Designing a minibinder against an EngC GTPase domain

This site on an EngC GTPase domain-containing protein from Gammaproteobacteria posed a mixed chemical problem. A binder had to satisfy the backbone hydrogen bonds of a strand, cover the greasy side chains around it, and accommodate a border rich in arginine. All structures and binding effects described here are estimates from modeling, and none has been tested by experiment.

Target sequence: MSKRKLSRQQRWRIEKVQAERARRSEQRDVQDSRKLAAGEYGPEQPGRVIAHFGRTLDVRGDGGGDPVRCHLRANLEGLVTGDRVVWRAAHDSSGNVVDGVVVARSERQNVLERPDARGQLKPVAANIDQILIVFAVEPAPHPNLIDRYLVAAEATGIAPVLVLNKIDLLPEDGGELTELLRRYEALGYAW

Starting binder, 63 residues: MRRRRRYKVKFVSKVKDPDGRILFLEADDGKKIVAIIMLFPSPDLLEELKPKLENATIEVITR

Predicted structure:
Amino acid sequence: MSKRKLSRQQRWRIEKVQAERARRSEQRDVQDSRKLAAGEYGPEQPGRVIAHFGRTLDVRGDGGGDPVRCHLRANLEGLVTGDRVVWRAAHDSSGNVVDGVVVARSERQNVLERPDARGQLKPVAANIDQILIVFAVEPAPHPNLIDRYLVAAEATGIAPVLVLNKIDLLPEDGGELTELLRRYEALGYAW
Amino acid sequence: MRRRRRYKVKFVSKVKDPDGRILFLEADDGKKIVAIIMLFPSPDLLEELKPKLENATIEVITR
């Protein structure tokens, strides 16, 4: 079986694409730094991420008000809903807040993670106060799926609450689902 | 003895998952976040549930 080798031309194209991506990211960081140096952003203030949209986020300031669409400084990544952040608002010439920049993430008190397709845990939220796991009698989820989310919830330090929907569809003798819930109850979970 | 406090909540965001949905609700104190992990919900249930969650009250149990 022959080994695939990159030609000099293919390597040059790959290097050019990688260099272009790095230059674009650096240019955005330089522009943000110029705005900060010129005083176009307001003072640092605390806030919380309430939604994530890929390259941007919605941040609610701790003082309240409507969420502000923010971008991240280039060396910040991996923010999720619930993250506490330090951010600065940007104002237009009329004094209205038009966007913002997130400059730092605070330490997380907890992290809710979900398994990806390969079984690796990935963060989906932080600083959560309550977790409910909701499922129905029909169609019942596979017990392994419930266990995965129970493990993820316990890792936050917050005891999850199981919520069973459509209990009127249970068989009279309770069936397999009732036995499963009794096992979870013996482990200390409410349902 | 556990402490229980009731909060009105509103829906703020969700995360899609092949096996379900995770909904995030913000309490009316502007500080607490509740996560609801719904396993295998029907597509229409999520849209029906969102407006009902806008007026929901949740008890948070603390140690």

The binder's third strand, from Ile33 to Leu39, paired with the target backbone from Asp129 to Val134. Its first two strands reached target Arg114, Ile50 and Arg60. Each trial altered the baseline, meaning the best design up to that point, and was judged against it.

Consider first valine 15 to lysine, which tended to leave predicted binding alone. On the binder's first strand, Val15 had only grazed target Arg114 and Val124. Lysine rested against Val124, probably using the hydrocarbon part of its side chain, but the added contact brought no advantage and the swap was dropped.

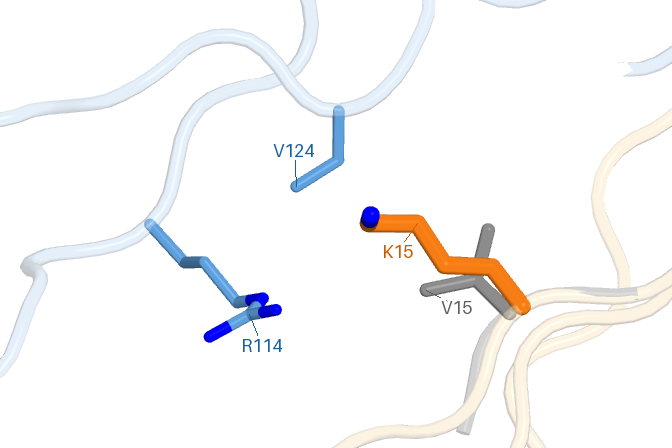
Valine 15 to lysine beside target Arg114 and Val124, with the old side chain in gray, the new one in orange and target residues in blue. Each close-up shows one of several predicted models, with close polar atoms joined by dashes; the text follows the consensus of the predictions, so the two can differ.

Introduced into the baseline, aspartate 17 to asparagine produced no net change in predicted binding. Asp17, also on the first strand, had formed a salt bridge with target Arg114 and a hydrogen bond with target Tyr149. The neutral amide kept the hydrogen bond and simply lay against the arginine, which suggested that the salt bridge had been worth little. The baseline stayed as it was.

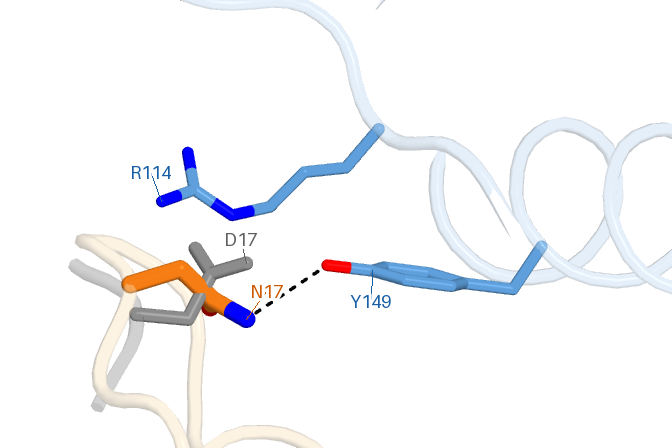
Aspartate 17 to asparagine, with target Arg114 and Tyr149.

The computed outcome of valine 15 to isoleucine was no change in engagement of the target. Like lysine, the longer branched side chain made firmer contact with target Val124, and it too was not kept. With charged and greasy replacements faring alike, this position appeared peripheral.

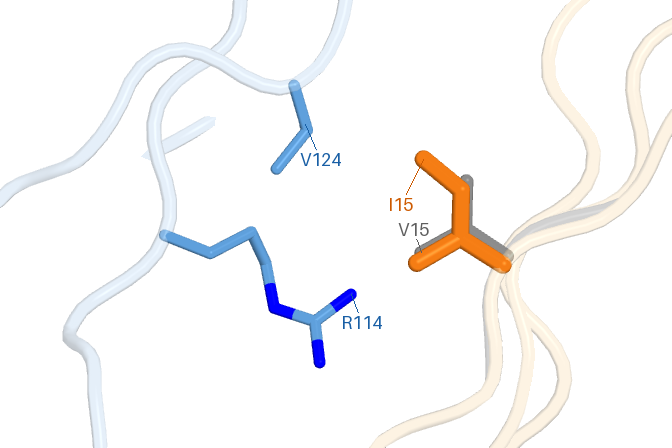
Valine 15 to isoleucine, with target Arg114 and Val124.

With valine 12 to tyrosine and leucine 39 to phenylalanine together, the binder was predicted to rank far below the baseline. No reliable pose emerged, so there were no new contacts to read. Val12, on the first strand, had brushed target Ile50, while Leu39 had sat among target Ile133, Phe135, Pro141, Leu145, Ile146 and Tyr149. A rigid ring may have overfilled that hydrophobic pocket, but the tyrosine could also have been responsible. Both swaps were discarded.

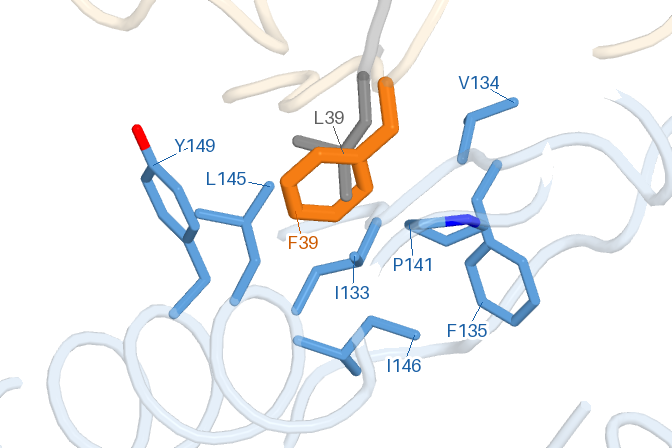
Leucine 39 to phenylalanine, with target Ile133, Phe135, Pro141, Leu145, Ile146 and Tyr149.

Next came isoleucine 37 to lysine, which worsened predicted binding. Ile37, in the pairing strand, had nestled against target Ile131, Ile133 and Tyr149. Lysine preserved the backbone hydrogen bonds to target Leu132 and Val134 but lost Ile131. The binder also shifted, parting its Leu39 from target Ile146 and its Phe40 from target Pro141. The likely cause was the cost of placing a charge among hydrophobic residues, and isoleucine stayed.

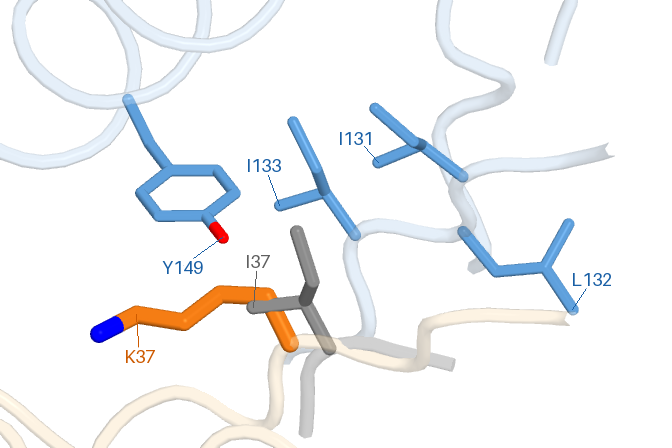
Isoleucine 37 to lysine, with target Ile131, Leu132, Ile133 and Tyr149.

Placed in the baseline, aspartate 17 to methionine made no net difference to modeled binding. Methionine gave up both polar interactions and lay against target Arg114 and Tyr149, while the binder's Asp19 took over hydrogen bonding to that tyrosine. This compensation may explain the even result. The swap was not carried forward.

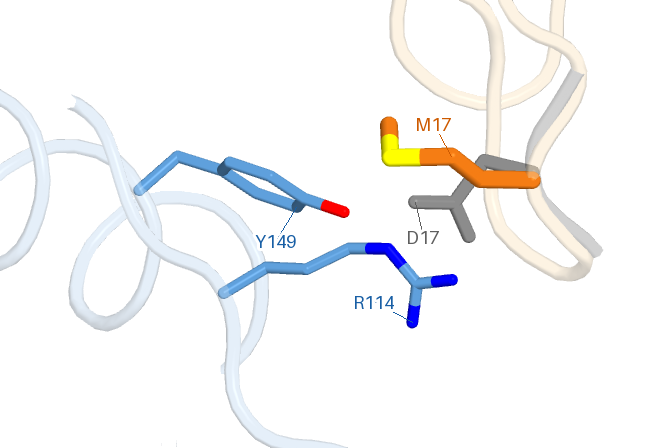
Aspartate 17 to methionine, with target Arg114 and Tyr149.

For leucine 39 to isoleucine, the predicted outcome was again no change. Isoleucine touched the same pocket residues and kept the backbone pairing with target Val134. The pocket apparently accepted an aliphatic side chain of this size with either branching pattern. Leucine was retained.

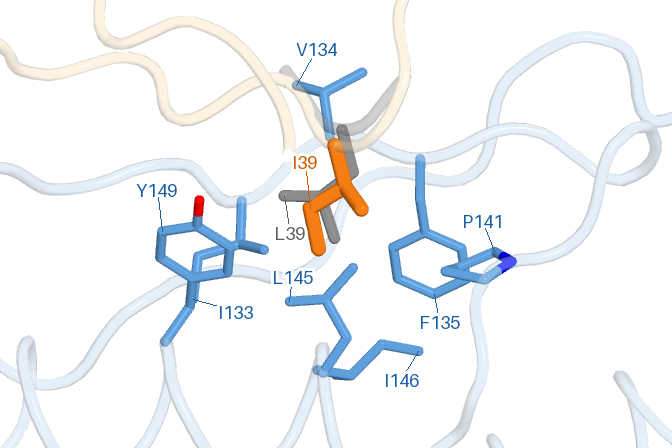
Leucine 39 to isoleucine, with target Ile133, Phe135, Pro141, Leu145, Ile146 and Tyr149.

With phenylalanine 40 to glutamate, the binder likely ranked alongside the baseline. Phe40, in the loop after the pairing strand, had covered target Pro141 and Leu145, and glutamate reached only Leu145. Elsewhere, binder Arg5 and Tyr7 gained hydrogen bonds to target Gln130, while binder Ser13 lost target Ile50 and Ala51, and binder Phe24 lost target Ile128. The loop was probably exposed enough to tolerate a charge, but the swap was not adopted.

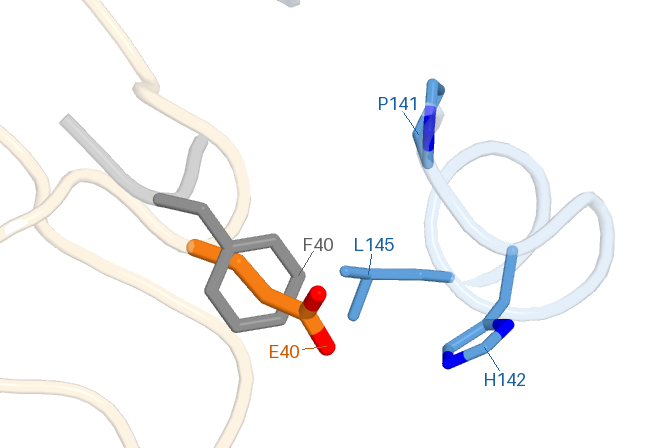
Phenylalanine 40 to glutamate, with target Pro141, His142 and Leu145.

Consider valine 60 to histidine, which tended to weaken computed binding. Val60, on the binder's fourth strand, had lightly touched target Gln130, and histidine held no consistent contact with the target. So small a loss hardly explained the result, though the polar ring may have suited the binder's own sheet less well. Valine remained.

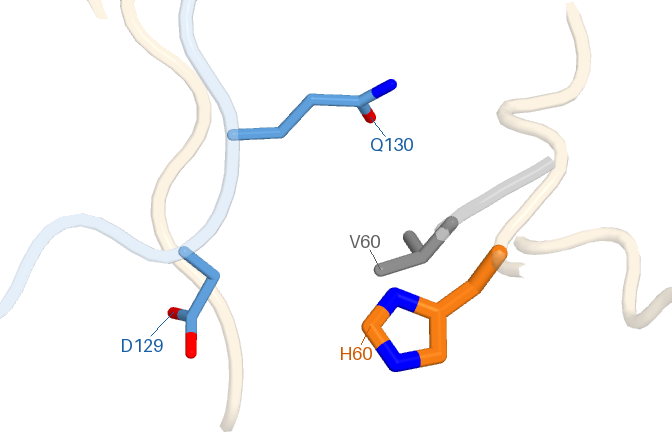
Valine 60 to histidine, with target Asp129 and Gln130.

Introduced together, isoleucine 33 to valine and methionine 38 to alanine produced a loss in predicted binding. Both shortened side chains on the pairing strand. Val33 still touched target Arg48 and added a backbone hydrogen bond to Gln130, but no longer reached Ile128. Ala38, like the methionine, only skimmed target Val134. The pose moved, and although binder Tyr7 and Val34 gained contacts, binder Phe24 also left target Ile128. Uncovering that isoleucine was a plausible cause, but the two swaps could not be separated, and neither was kept.

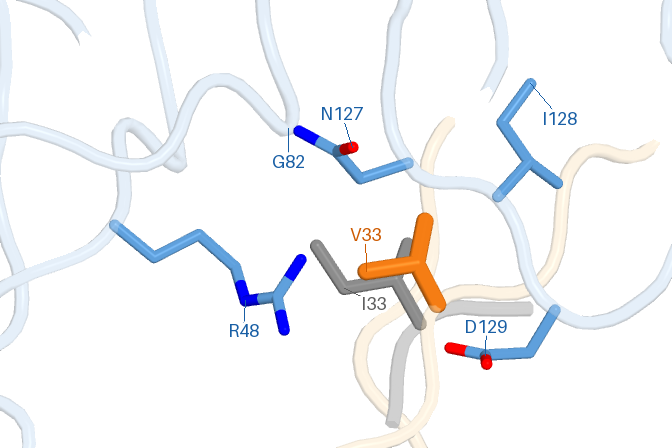
Isoleucine 33 to valine, with target Arg48, Gly82, Asn127, Ile128 and Asp129.

The outcome of aspartate 17 to phenylalanine was an improvement in predicted engagement. The ring lay against target Arg114, in place of the salt bridge and the hydrogen bond to Tyr149, and binder Ile58 gained contact with target Leu132. An aromatic face can pair favorably with arginine's flat, charged end, which might explain a gain that asparagine and methionine had not delivered. This design became the baseline.

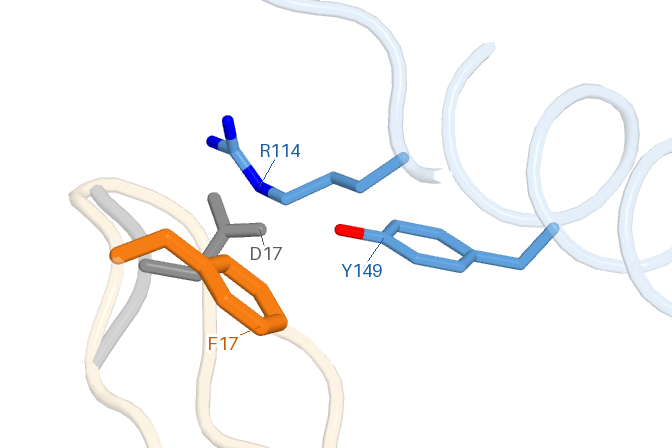
Aspartate 17 to phenylalanine, with target Arg114 and Tyr149.

With phenylalanine 40 to isoleucine, the binder was expected to rank level with the new baseline. Here Phe40 had touched only target Pro141. Isoleucine added Leu145, while the contact between binder Ile58 and target Leu132 disappeared. Like the glutamate trial, this pointed to a permissive loop position, and phenylalanine stayed.

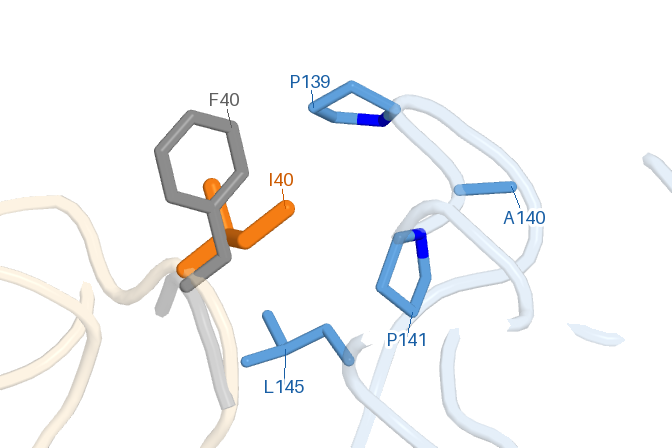
Phenylalanine 40 to isoleucine, with target Pro139, Ala140, Pro141 and Leu145.

Then came isoleucine 36 to glutamine with isoleucine 37 to valine, which greatly worsened predicted binding. Ile36 had lain on target Leu132 and Val134, whereas Gln36 paired with the backbone of Gln130. Val37 touched only Leu132, losing the backbone pairing and the contacts with target Ile131, Ile133 and Tyr149. The strand seemed to have slipped out of register, and binder Asp19, Phe24 and Leu39 all lost contacts as the pose moved. Reduced hydrophobic anchoring probably allowed the slip, though neither swap could be blamed alone. Both were rejected.

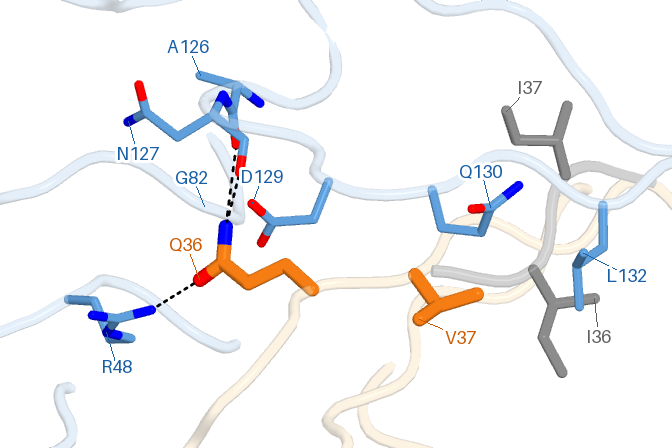
Isoleucine 36 to glutamine and isoleucine 37 to valine, with the old binder laid onto the new pose near target Asp129, Gln130 and Leu132.

Made in the baseline, phenylalanine 17 to tyrosine lowered modeled binding. Tyrosine still rested on target Arg114. Binder Ile58 left target Leu132, while binder Tyr7, Ile33 and Val34 gained contacts along the target strand. These changes did not clearly account for the loss. The hydroxyl may have been costly to bury without a partner, and an aromatic ring alone was apparently not enough. Phe17 was retained.

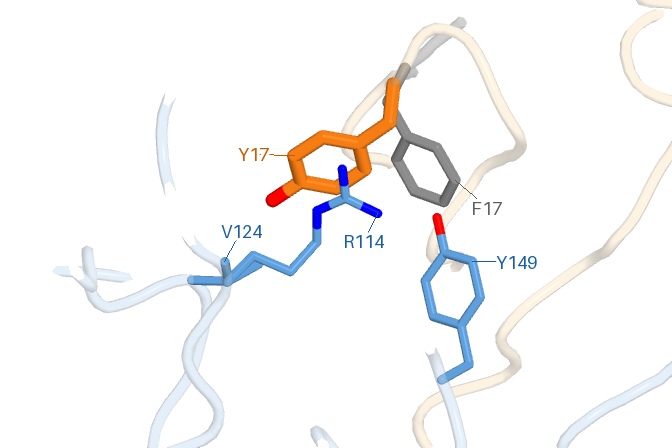
Phenylalanine 17 to tyrosine, with target Arg114, Val124 and Tyr149.

The predicted outcome of isoleucine 33 to leucine with valine 60 to isoleucine was stronger engagement. Leu33 let go of target Arg48 but held Ile128 and the hydrogen bonds to Asp129. Ile60 settled against target Asp129 and Gln130, which valine had only brushed. Binder Ala35 also reached target Ile128, while binder Ile58 lost target Leu132. Closer packing at this end of the strand pair may have supplied the gain, with each swap's share unknown. Both entered the baseline.

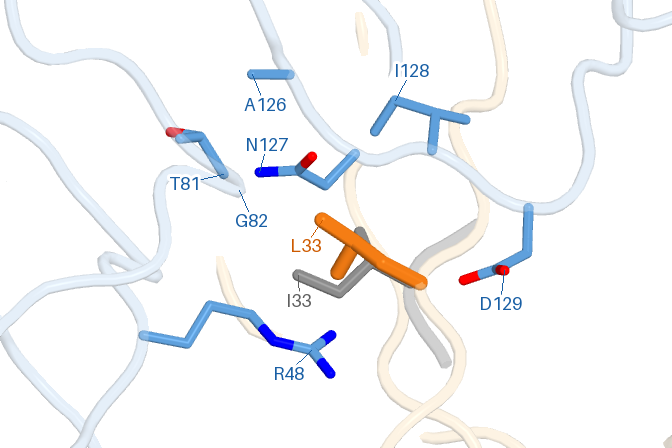
Isoleucine 33 to leucine, with target Arg48, Thr81, Ile128 and Asp129.

With leucine 45 to glutamate, the binder likely ranked above that baseline. Leu45, in the binder's helix, had made only glancing contact with target Asn165. Glutamate lay against target Lys166, where its opposite charge plausibly helped, although no salt bridge was seen. Binder Leu33 also gained backbone pairing with target Gln130, and binder Met38 closed onto target Val134. The swap was kept.

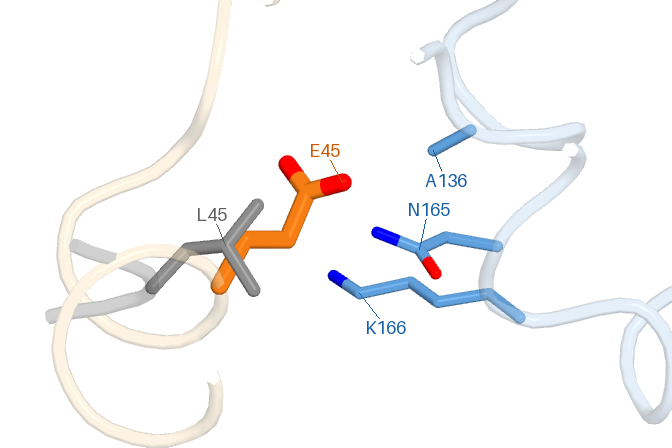
Leucine 45 to glutamate, with target Ala136, Asn165 and Lys166.

That design was the best overall, carrying Phe17, Leu33, Glu45 and Ile60. It was predicted to bind far better than the starting design, and its interface was modeled with confidence.

Final binder: MRRRRRYKVKFVSKVKFPDGRILFLEADDGKKLVAIIMLFPSPDELEELKPKLENATIEIITR

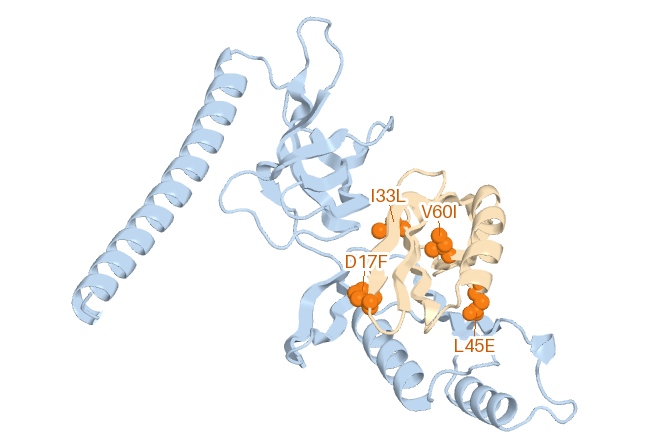
The final complex, with the target in pale blue, the binder in pale orange and side chains that differ from the start as orange spheres.

The predictions favored a binder strand paired in register with target Asp129 to Val134 and anchored by aliphatic side chains. That meant isoleucine at binder positions 36 and 37, and leucine or isoleucine at 39, in the pocket between target Ile133 and Tyr149. They also favored leucine at 33 over target Ile128 in combination with isoleucine at 60, phenylalanine at 17 against target Arg114, and glutamate at 45 near target Lys166. Binder positions 15 and 40 tolerated both charged and hydrophobic residues. The models argued against lysine at 37, histidine at 60 and tyrosine in place of Phe17. On the evidence of paired swaps only, they also discouraged smaller or more polar side chains along the pairing strand, and aromatic rings introduced together at 12 and 39.